# Substitutions in an antibody Fv against isomaltosyltransferase

The target is isomaltosyltransferase (ctsY) from Sporosarcina globispora.

Target sequence: VEYEAEFGVQSGVSTNTNHAGYTGTGFVDGFETLGDNVAFDVSVKAAGTYTMKVRYSSGAGNGSRAIYVNNTKVTDLALPQTTSWDTWGTATFSVSLSTGLNTVKVSYDGTSSLGINFDNIAIV

Starting Fv, numbered sequentially along each chain: VH: EVQLVESGGGLVQPGRSLRLSCAASGFTFDDYAIHWVRLAPGKGLEWVSGISNDSGSIGYADSVKGRFTISRDNAKNSLYLQMNSLRAEDTALYYCAKDRMKRKESYAFDVWGQGTTVTVSS VL: QSVVTQPPSASGSLGQSVTISCTGTSSDVGGWSYVSWYQQHPGKAPKLMIFLVSKRPSGVPDRFSGSKSGNTASLTVSGLQAEDEADYYCSSYAGSNLVFGGGTKLTVL

Computed backbone of the complex, before any changes:
């Protein structure tokens, strides 16, 4: 299941289309202030460990974003540099999800770095 | 202290050329996009041109395309605007302005110089 | 060619609120989140008051607020003070260009 960033619940960030190659109707950027995030309601039929992936662009260098699940930080997800802002990479992480609804956030916090373009997140 | 200082303005005849410079200090220049914005009498602010931190993206307003060339020298912390084929309507106070976001565009300018005046008149 | 329109003037009395609008086409203001507002006093460089539609830089009082609805961005200045008398410009990224509105002269009565 794929969740487009521009259809997540956005806090402090925004949807834009000024770089090519995004899926859906745009990508999200504007991660500048601590706590800026995109949140998704992710539902699973069984509690367990899931692999999720983020599609992103990081044209200025190796970036990072914090992943929160149900308001608990899970990881600082590395987002290796892409060859351009029109080139997109994929970064994966493992996460424990509860049965039913989980709130997953891609967030800019005190350990996050660089601007990035966030396209979508998915369960692998 | 974060500063931008423009220079190179003056009085020139239509059809002539002028080169503006902007000297940056107090911040890591090659981390930021820099732009030229002009203020014309009676017309308000107009974006002229912008250049990304690494010169990988460059933009021009339609009114100056083909006549103006923006460039930067990150080793000298300097931004330039080469203005060719000047017209009376290019008369303005020219500011350089720094994008606030490190190594990515935000199109929001948090530091401005005081400007250099260009007058294009017969 | 993108065009962003502001009223040429606005006014309010000390302590009142005033809202300045910035209207573009649906492909400009309505589709973009790179909306900023600048204050400019005579003889001074512009000062960034609002960025990304509604965010305030450090040092800008919270009586300055921004919003967007449809194709219109708005700057609201509450609790008007004499020093708020200035020109106000919005900017928006439109197509391949950044575009400023024509400016609004705010008069404090």
């Amino acid at each position: 299941v794929e969740y487009e960033a521009e259809f997540g619940v956005q806090s402090g960030v925004s949807t834009n289309t000024n770089h090519a190659g995004y899926t859906g109707t745009g990508f999200v950027d504007g991660f500048e202030t601590l706590g800026d995030n995109v949140a998704f309601d992710v539902s699973v039929k069984a509690a367990g460990t899931y692999t999720m992936k983020v599609r992103y662009s990081s044209g200025a260098g190796n970036g990072s974003r914090a992943i929160y699940v149900n308001n608990t930080k899970v990881t600082d997800l590395a987002l290796p540099q892409t060859t351009s802002w029109d080139t997109w990479g994929t970064a994966t992480f493992s996460v424990s999800l509860s049965t039913g609804l989980n709130t997953v956030k891609v967030s800019y916090d005190g350990t996050s770095s660089l601007g990035i373009n966030f396209d979508n997140i998915a369960i692998v | 202290e974060v500063q931008l200082v423009e220079s190179g303005g003056g009085l020139v005849q239509p059809g002539r050329s002028l080169r503006l410079s902007c000297a940056a200090s107090g911040f890591t220049f090659d981390d930021y996009a820099i732009h030229w914005v002009r203020l014309a009498p009676g017309k308000g602010l107009e974006w002229v041109s912008g250049i990304s931190n690494d010169s990988g993206s460059i933009g021009y307003a339609d009114s100056v395309k083909g006549r103006f060339t923006i460039s930067r020298d990150n080793a000298k912390n300097s931004l330039y605007l080469q203005m060719n084929s000047l017209r009376a309507e290019d008369t303005a106070l020219y500011y350089c302005a720094k994008d606030r976001m490190k190594r990515k565009e935000s199109y929001a300018f948090d530091v401005w110089g005081q400007g250099t005046t260009v007058t294009v008149s017969s | 060619q993108s065009v962003v329109t502001q009223p040429p003037s606005a006014s309010g009395s000390l302590g009142q609120s005033v809202t300045i609008s910035c209207t573009g086409t649906s492909s400009d203001v309505g589709g973009w989140s790179y909306v900023s507002w600048y204050q400019q006093h005579p003889g001074k460089a512009p000062k960034l008051m609002i960025f990304l539609v509604s965010k305030r830089p450090s040092g800008v009082p919270d009586r300055f607020s921004g919003s967007k609805s449809g194709n219109t961005a708005s700057l609201t200045v509450s609790g008007l003070q004499a020093e708020d008398e200035a020109d106000y410009y919005c900017s928006s990224y439109a197509g391949s260009n950044l575009v400023f509105g024509g400016g609004t002269k705010l008069t404090v009565l």

All structures and outcomes here are computed predictions, and none has been tested in the lab.

## Trial 1: heavy M101Y and light K55Y

With heavy M101Y and light K55Y together, predicted binding is weaker. In the starting design, heavy M101 rests against target E32, while light K55 forms a salt bridge with target D36 and hydrogen bonds to the backbone of target G12. Tyrosine cannot supply that charge, but the variant has no reliable placement on the target, and neither substitution can be blamed alone.

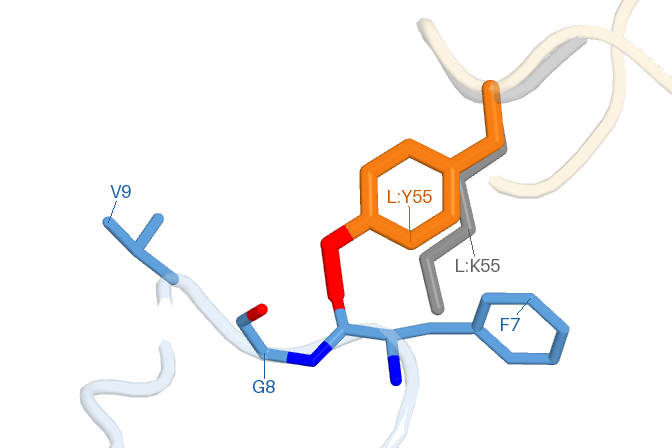
Light K55Y near target F7, G8 and V9, with the old binder overlaid on the new pose, the old side chain gray, the new one orange and the target blue. Each close-up shows one of several predicted models, with close polar atoms joined by dashes; the discussion ignores those that don't recur across predictions.

## Trial 2: heavy K104Y

Heavy K104Y ranks worse than the start. This CDR-H3 lysine lies along target W85, G115 and I116, pairs with the charge of target D29 and hydrogen bonds to target N117. The tyrosine's contacts are uncertain, but the site probably suits a slender chain with a positive tip better than a neutral ring.

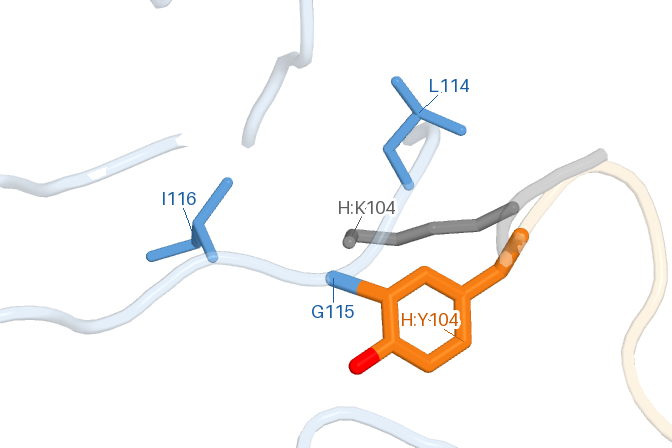
Heavy K104Y near target L114, G115 and I116, with the old binder overlaid on the new pose.

## Trial 3: heavy M101N, light Y34G and light K55H

Combining heavy M101N, light Y34G and light K55H is expected to hurt, so the start remains the best design so far. Light Y34 in CDR-L1 sits against target N16, N18 and D29 and hydrogen bonds to that aspartate. Glycine removes this side chain entirely, while the other substitutions alter the neighbors of target E32 and D36. The new pose is too uncertain to show which change matters.

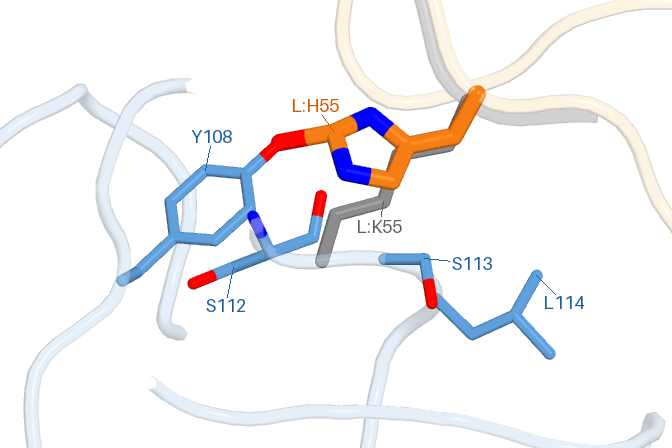
Light K55H near target Y108, S112, S113 and L114, with the old binder overlaid on the new pose.

## Trial 4: heavy N53W, heavy M101W and light L52Y

Heavy N53W, heavy M101W and light L52Y together make predicted binding stronger, and all three carry forward. In CDR-H2, heavy N53 has no consistent partner, whereas tryptophan reaches target W85. Heavy W101 keeps the contact with target E32, adds a hydrogen bond to it and covers target G30.

In CDR-L2, light L52 only grazes the surface. Tyrosine lies across target V13, S14, D29 and G30, hydrogen bonding to the backbone of target S14 and to both backbone and side chain of target D29. Large rings with polar groups seem to fill unused space, outweighing the lost hydrogen bonds from heavy E105 to target N18 and H19. Their individual contributions cannot be separated.

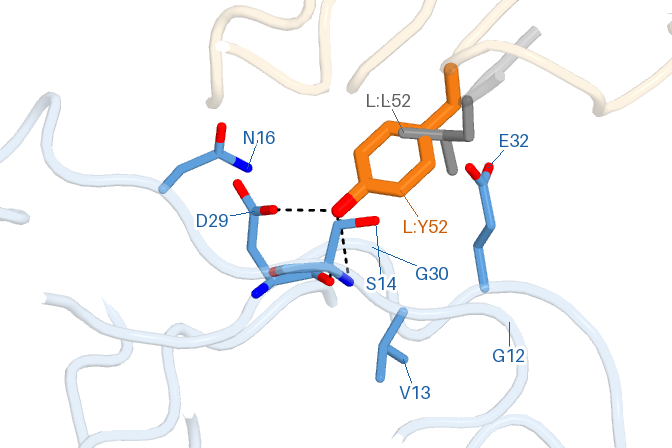
Light L52Y among target V13, S14, N16, D29 and G30.

## Trial 5: light K55I

Light K55I leaves predicted binding about unchanged, and lysine stays. In the best design so far, it forms salt bridges with target E32 and D36 and hydrogen bonds to the backbone of target G12 and G30. Isoleucine merely leans on target E32. The polar contacts may be worth little overall, since charged groups give up favorable interactions with water to make them.

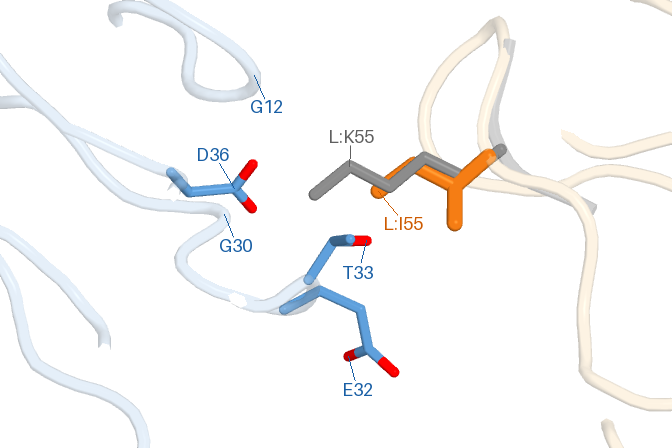
Light K55I beside target G12, G30, E32 and D36.

## Trial 6: heavy W53N, light Y34F and light Y52L

With heavy W53N, light Y34F and light Y52L, predicted binding is sharply reduced. The two reversions remove the ring that meets target W85 and the tyrosine that bonds to target S14 and D29. Light Y34F also deletes a hydroxyl from a residue that hydrogen bonds to target N18 and D29. No dependable pose emerges, so disruption around that aspartate is only a plausible explanation, and the set is dropped.

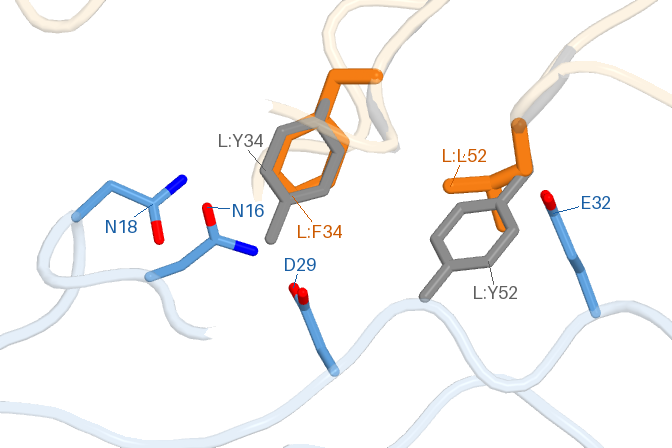
Light Y52L and Y34F near target N16, N18, D29 and E32, with the old binder overlaid on the new pose.

## Trial 7: light W32F

Light W32F ranks far better and becomes the best design so far. The CDR-L1 tryptophan touches target T17 and N18, while phenylalanine keeps only the latter. Elsewhere, light Y52 gains a hydrogen bond to the backbone of target G30, and heavy W101 loses its packing against target E32. A smaller ring may let the loops settle more comfortably, but the contacts do not explain so large a gain.

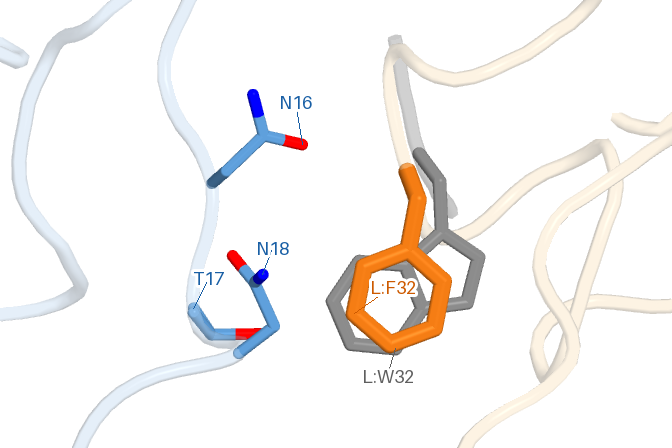
Light W32F next to target N16, T17 and N18.

## Trial 8: heavy W101K

Heavy W101K is predicted to be harmless but offers no clear gain, so tryptophan is retained. Lysine trades the ring's contact with target G30 and hydrogen bond to target E32 for a salt bridge with that glutamate. Heavy E105 also recovers its hydrogen bonds to target N18 and H19. Either a neutral donor or a positive charge appears to serve here.

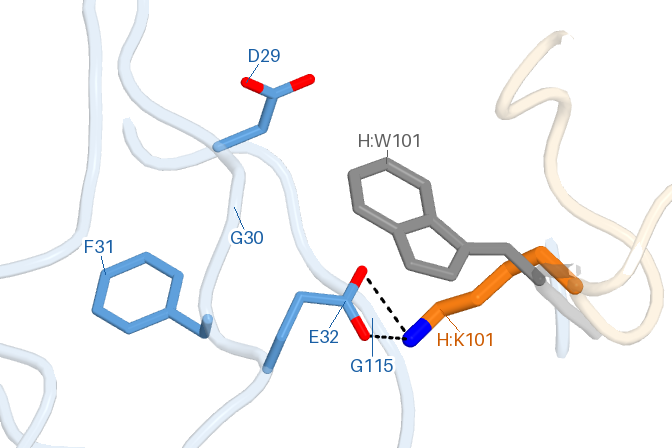
Heavy W101K beside target D29, G30, F31 and E32.

## Trial 9: heavy K102R

Heavy K102R is predicted to be harmful and is not kept. The CDR-H3 lysine only brushes target A60 and L114, and arginine adds a hydrogen bond to the alanine's backbone. However, heavy W53 loses contact with target W85, heavy W101 with target G30, and heavy K104 with target G115. The new bond may come at the cost of unseating its neighbors.

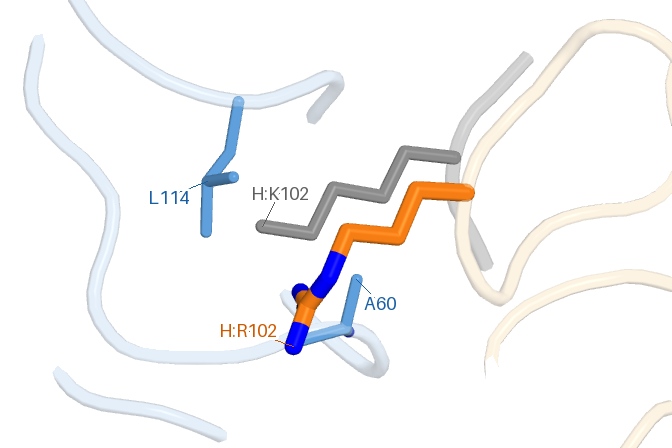
Heavy K102R with target A60 and L114.

## Trial 10: heavy K102H

With heavy K102H, predicted binding is much weaker, so lysine again stays. Histidine skims target A60 and no longer reaches target L114. Heavy W101 shifts its packing and loses its hydrogen bond to target E32, while light F32 parts from target N18. The short polar ring seems to offer little in return for these rearrangements.

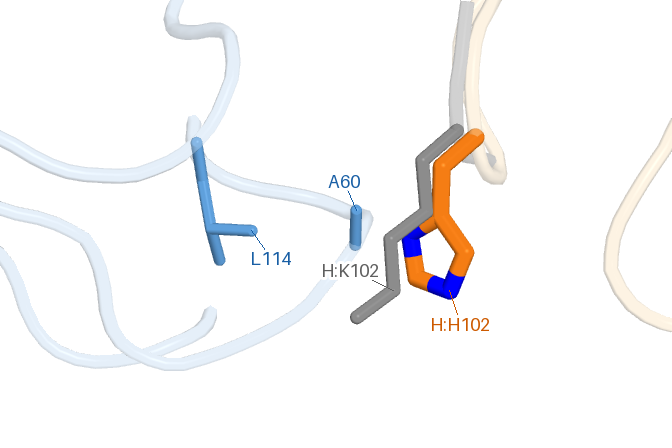
Heavy K102H with target A60 and L114.

## Trial 11: heavy K102Y

Heavy K102Y is expected to help and joins the best design so far. Tyrosine turns the lysine's glancing approach into close packing against target A60 and L114. Both are nonpolar, which suggests why a broad aromatic face does better than charged lysine or arginine, or the smaller, more polar histidine.

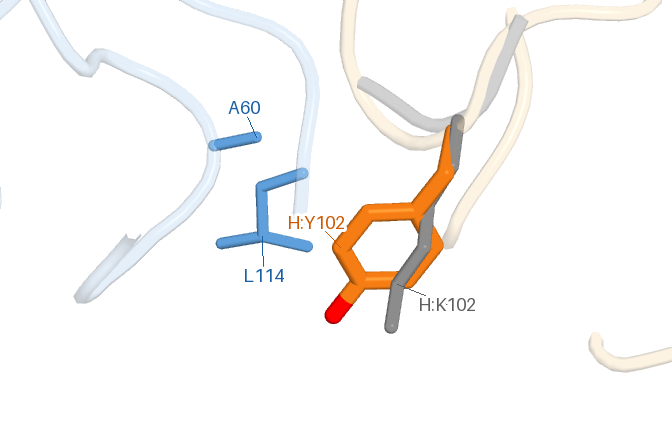
Heavy K102Y with target A60 and L114.

## Trial 12: heavy R103M and heavy K104S

The pair heavy R103M and heavy K104S ranks far worse and is discarded. Heavy R103 rests on target A60 and hydrogen bonds through its own backbone to target W85, which methionine could in principle also do. Serine, however, lacks the reach and charge that heavy K104 brings to target D29. That makes it the likelier culprit, in line with trial 2, although the pose is unreliable and the effects are not separated.

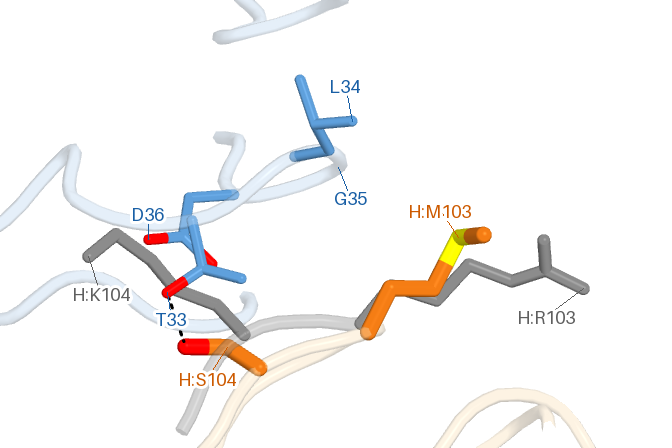
Heavy K104S and R103M near target T33, L34, G35 and D36, with the old binder overlaid on the new pose.

## Trial 13: heavy W101K, heavy K104Y and light Y52Q

Heavy W101K, heavy K104Y and light Y52Q together greatly reduce predicted binding, and none is kept. Heavy K101 pairs with target E32, as it does harmlessly in trial 8. Heavy Y104 touches target W85 and hydrogen bonds to target D29 and N117, but the salt bridge is gone. Light Q52 holds only target G30, giving up target V13, S14 and D29. These last two substitutions probably account for the drop, since both change how the aspartate is held.

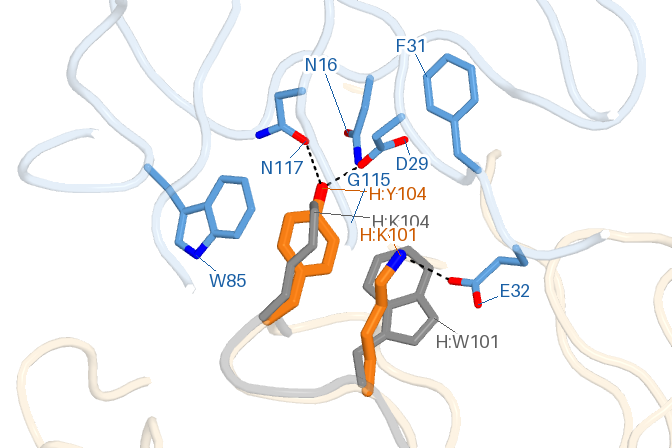
Heavy K104Y and W101K among target D29, E32, W85 and N117.

## Trial 14: light F51N

With light F51N, predicted binding is improved, and the substitution is kept. This framework phenylalanine presses against target E32, whereas asparagine hardly reaches it. Removing a contact can help when its chemistry is poorly matched: a carboxylate probably prefers a small polar neighbor and room for water to a nonpolar ring.

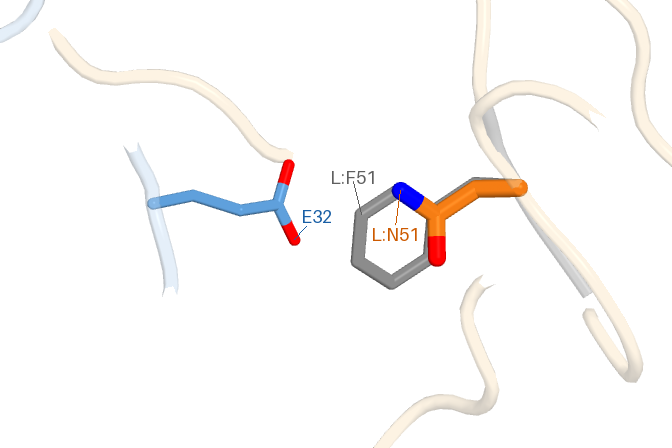
Light F51N beside target E32.

## The resulting design and what the target wants

The trial 14 design is the best overall and ranks far better than the start. It carries heavy N53W, M101W and K102Y with light W32F, F51N and L52Y, and its interface is predicted with confidence.

Final Fv: VH: EVQLVESGGGLVQPGRSLRLSCAASGFTFDDYAIHWVRLAPGKGLEWVSGISWDSGSIGYADSVKGRFTISRDNAKNSLYLQMNSLRAEDTALYYCAKDRWYRKESYAFDVWGQGTTVTVSS VL: QSVVTQPPSASGSLGQSVTISCTGTSSDVGGFSYVSWYQQHPGKAPKLMINYVSKRPSGVPDRFSGSKSGNTASLTVSGLQAEDEADYYCSSYAGSNLVFGGGTKLTVL

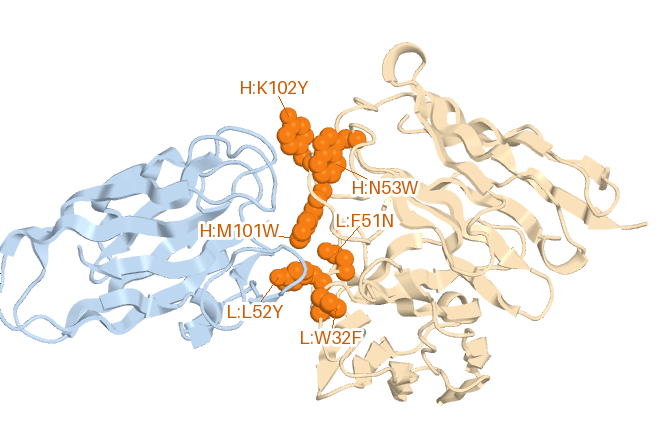
The whole complex, with the target pale blue, the binder pale orange and the side chains that differ from the start as orange spheres.

The predictions favor an interface centered on target D29, with a positive charge from heavy K104 and hydrogen-bonding tyrosines at light 34 and 52. Of these, only heavy K104 is tested alone. Target E32 appears to suit positive or polar partners: heavy R100 forms a salt bridge with it, heavy 101 can be tryptophan or lysine, and light 51 does better as asparagine than phenylalanine. Nearby, light 55 accepts either lysine or isoleucine.

Around this center, the predictions favor rings matched to their sites: tyrosine at heavy 102 against target A60 and L114, phenylalanine at light 32 against target N18 and, less certainly, tryptophan at heavy 53 against target W85. They argue against removing the charge at heavy 104, stripping the tyrosines around target D29, placing arginine or histidine at heavy 102, or keeping the bulkier tryptophan at light 32.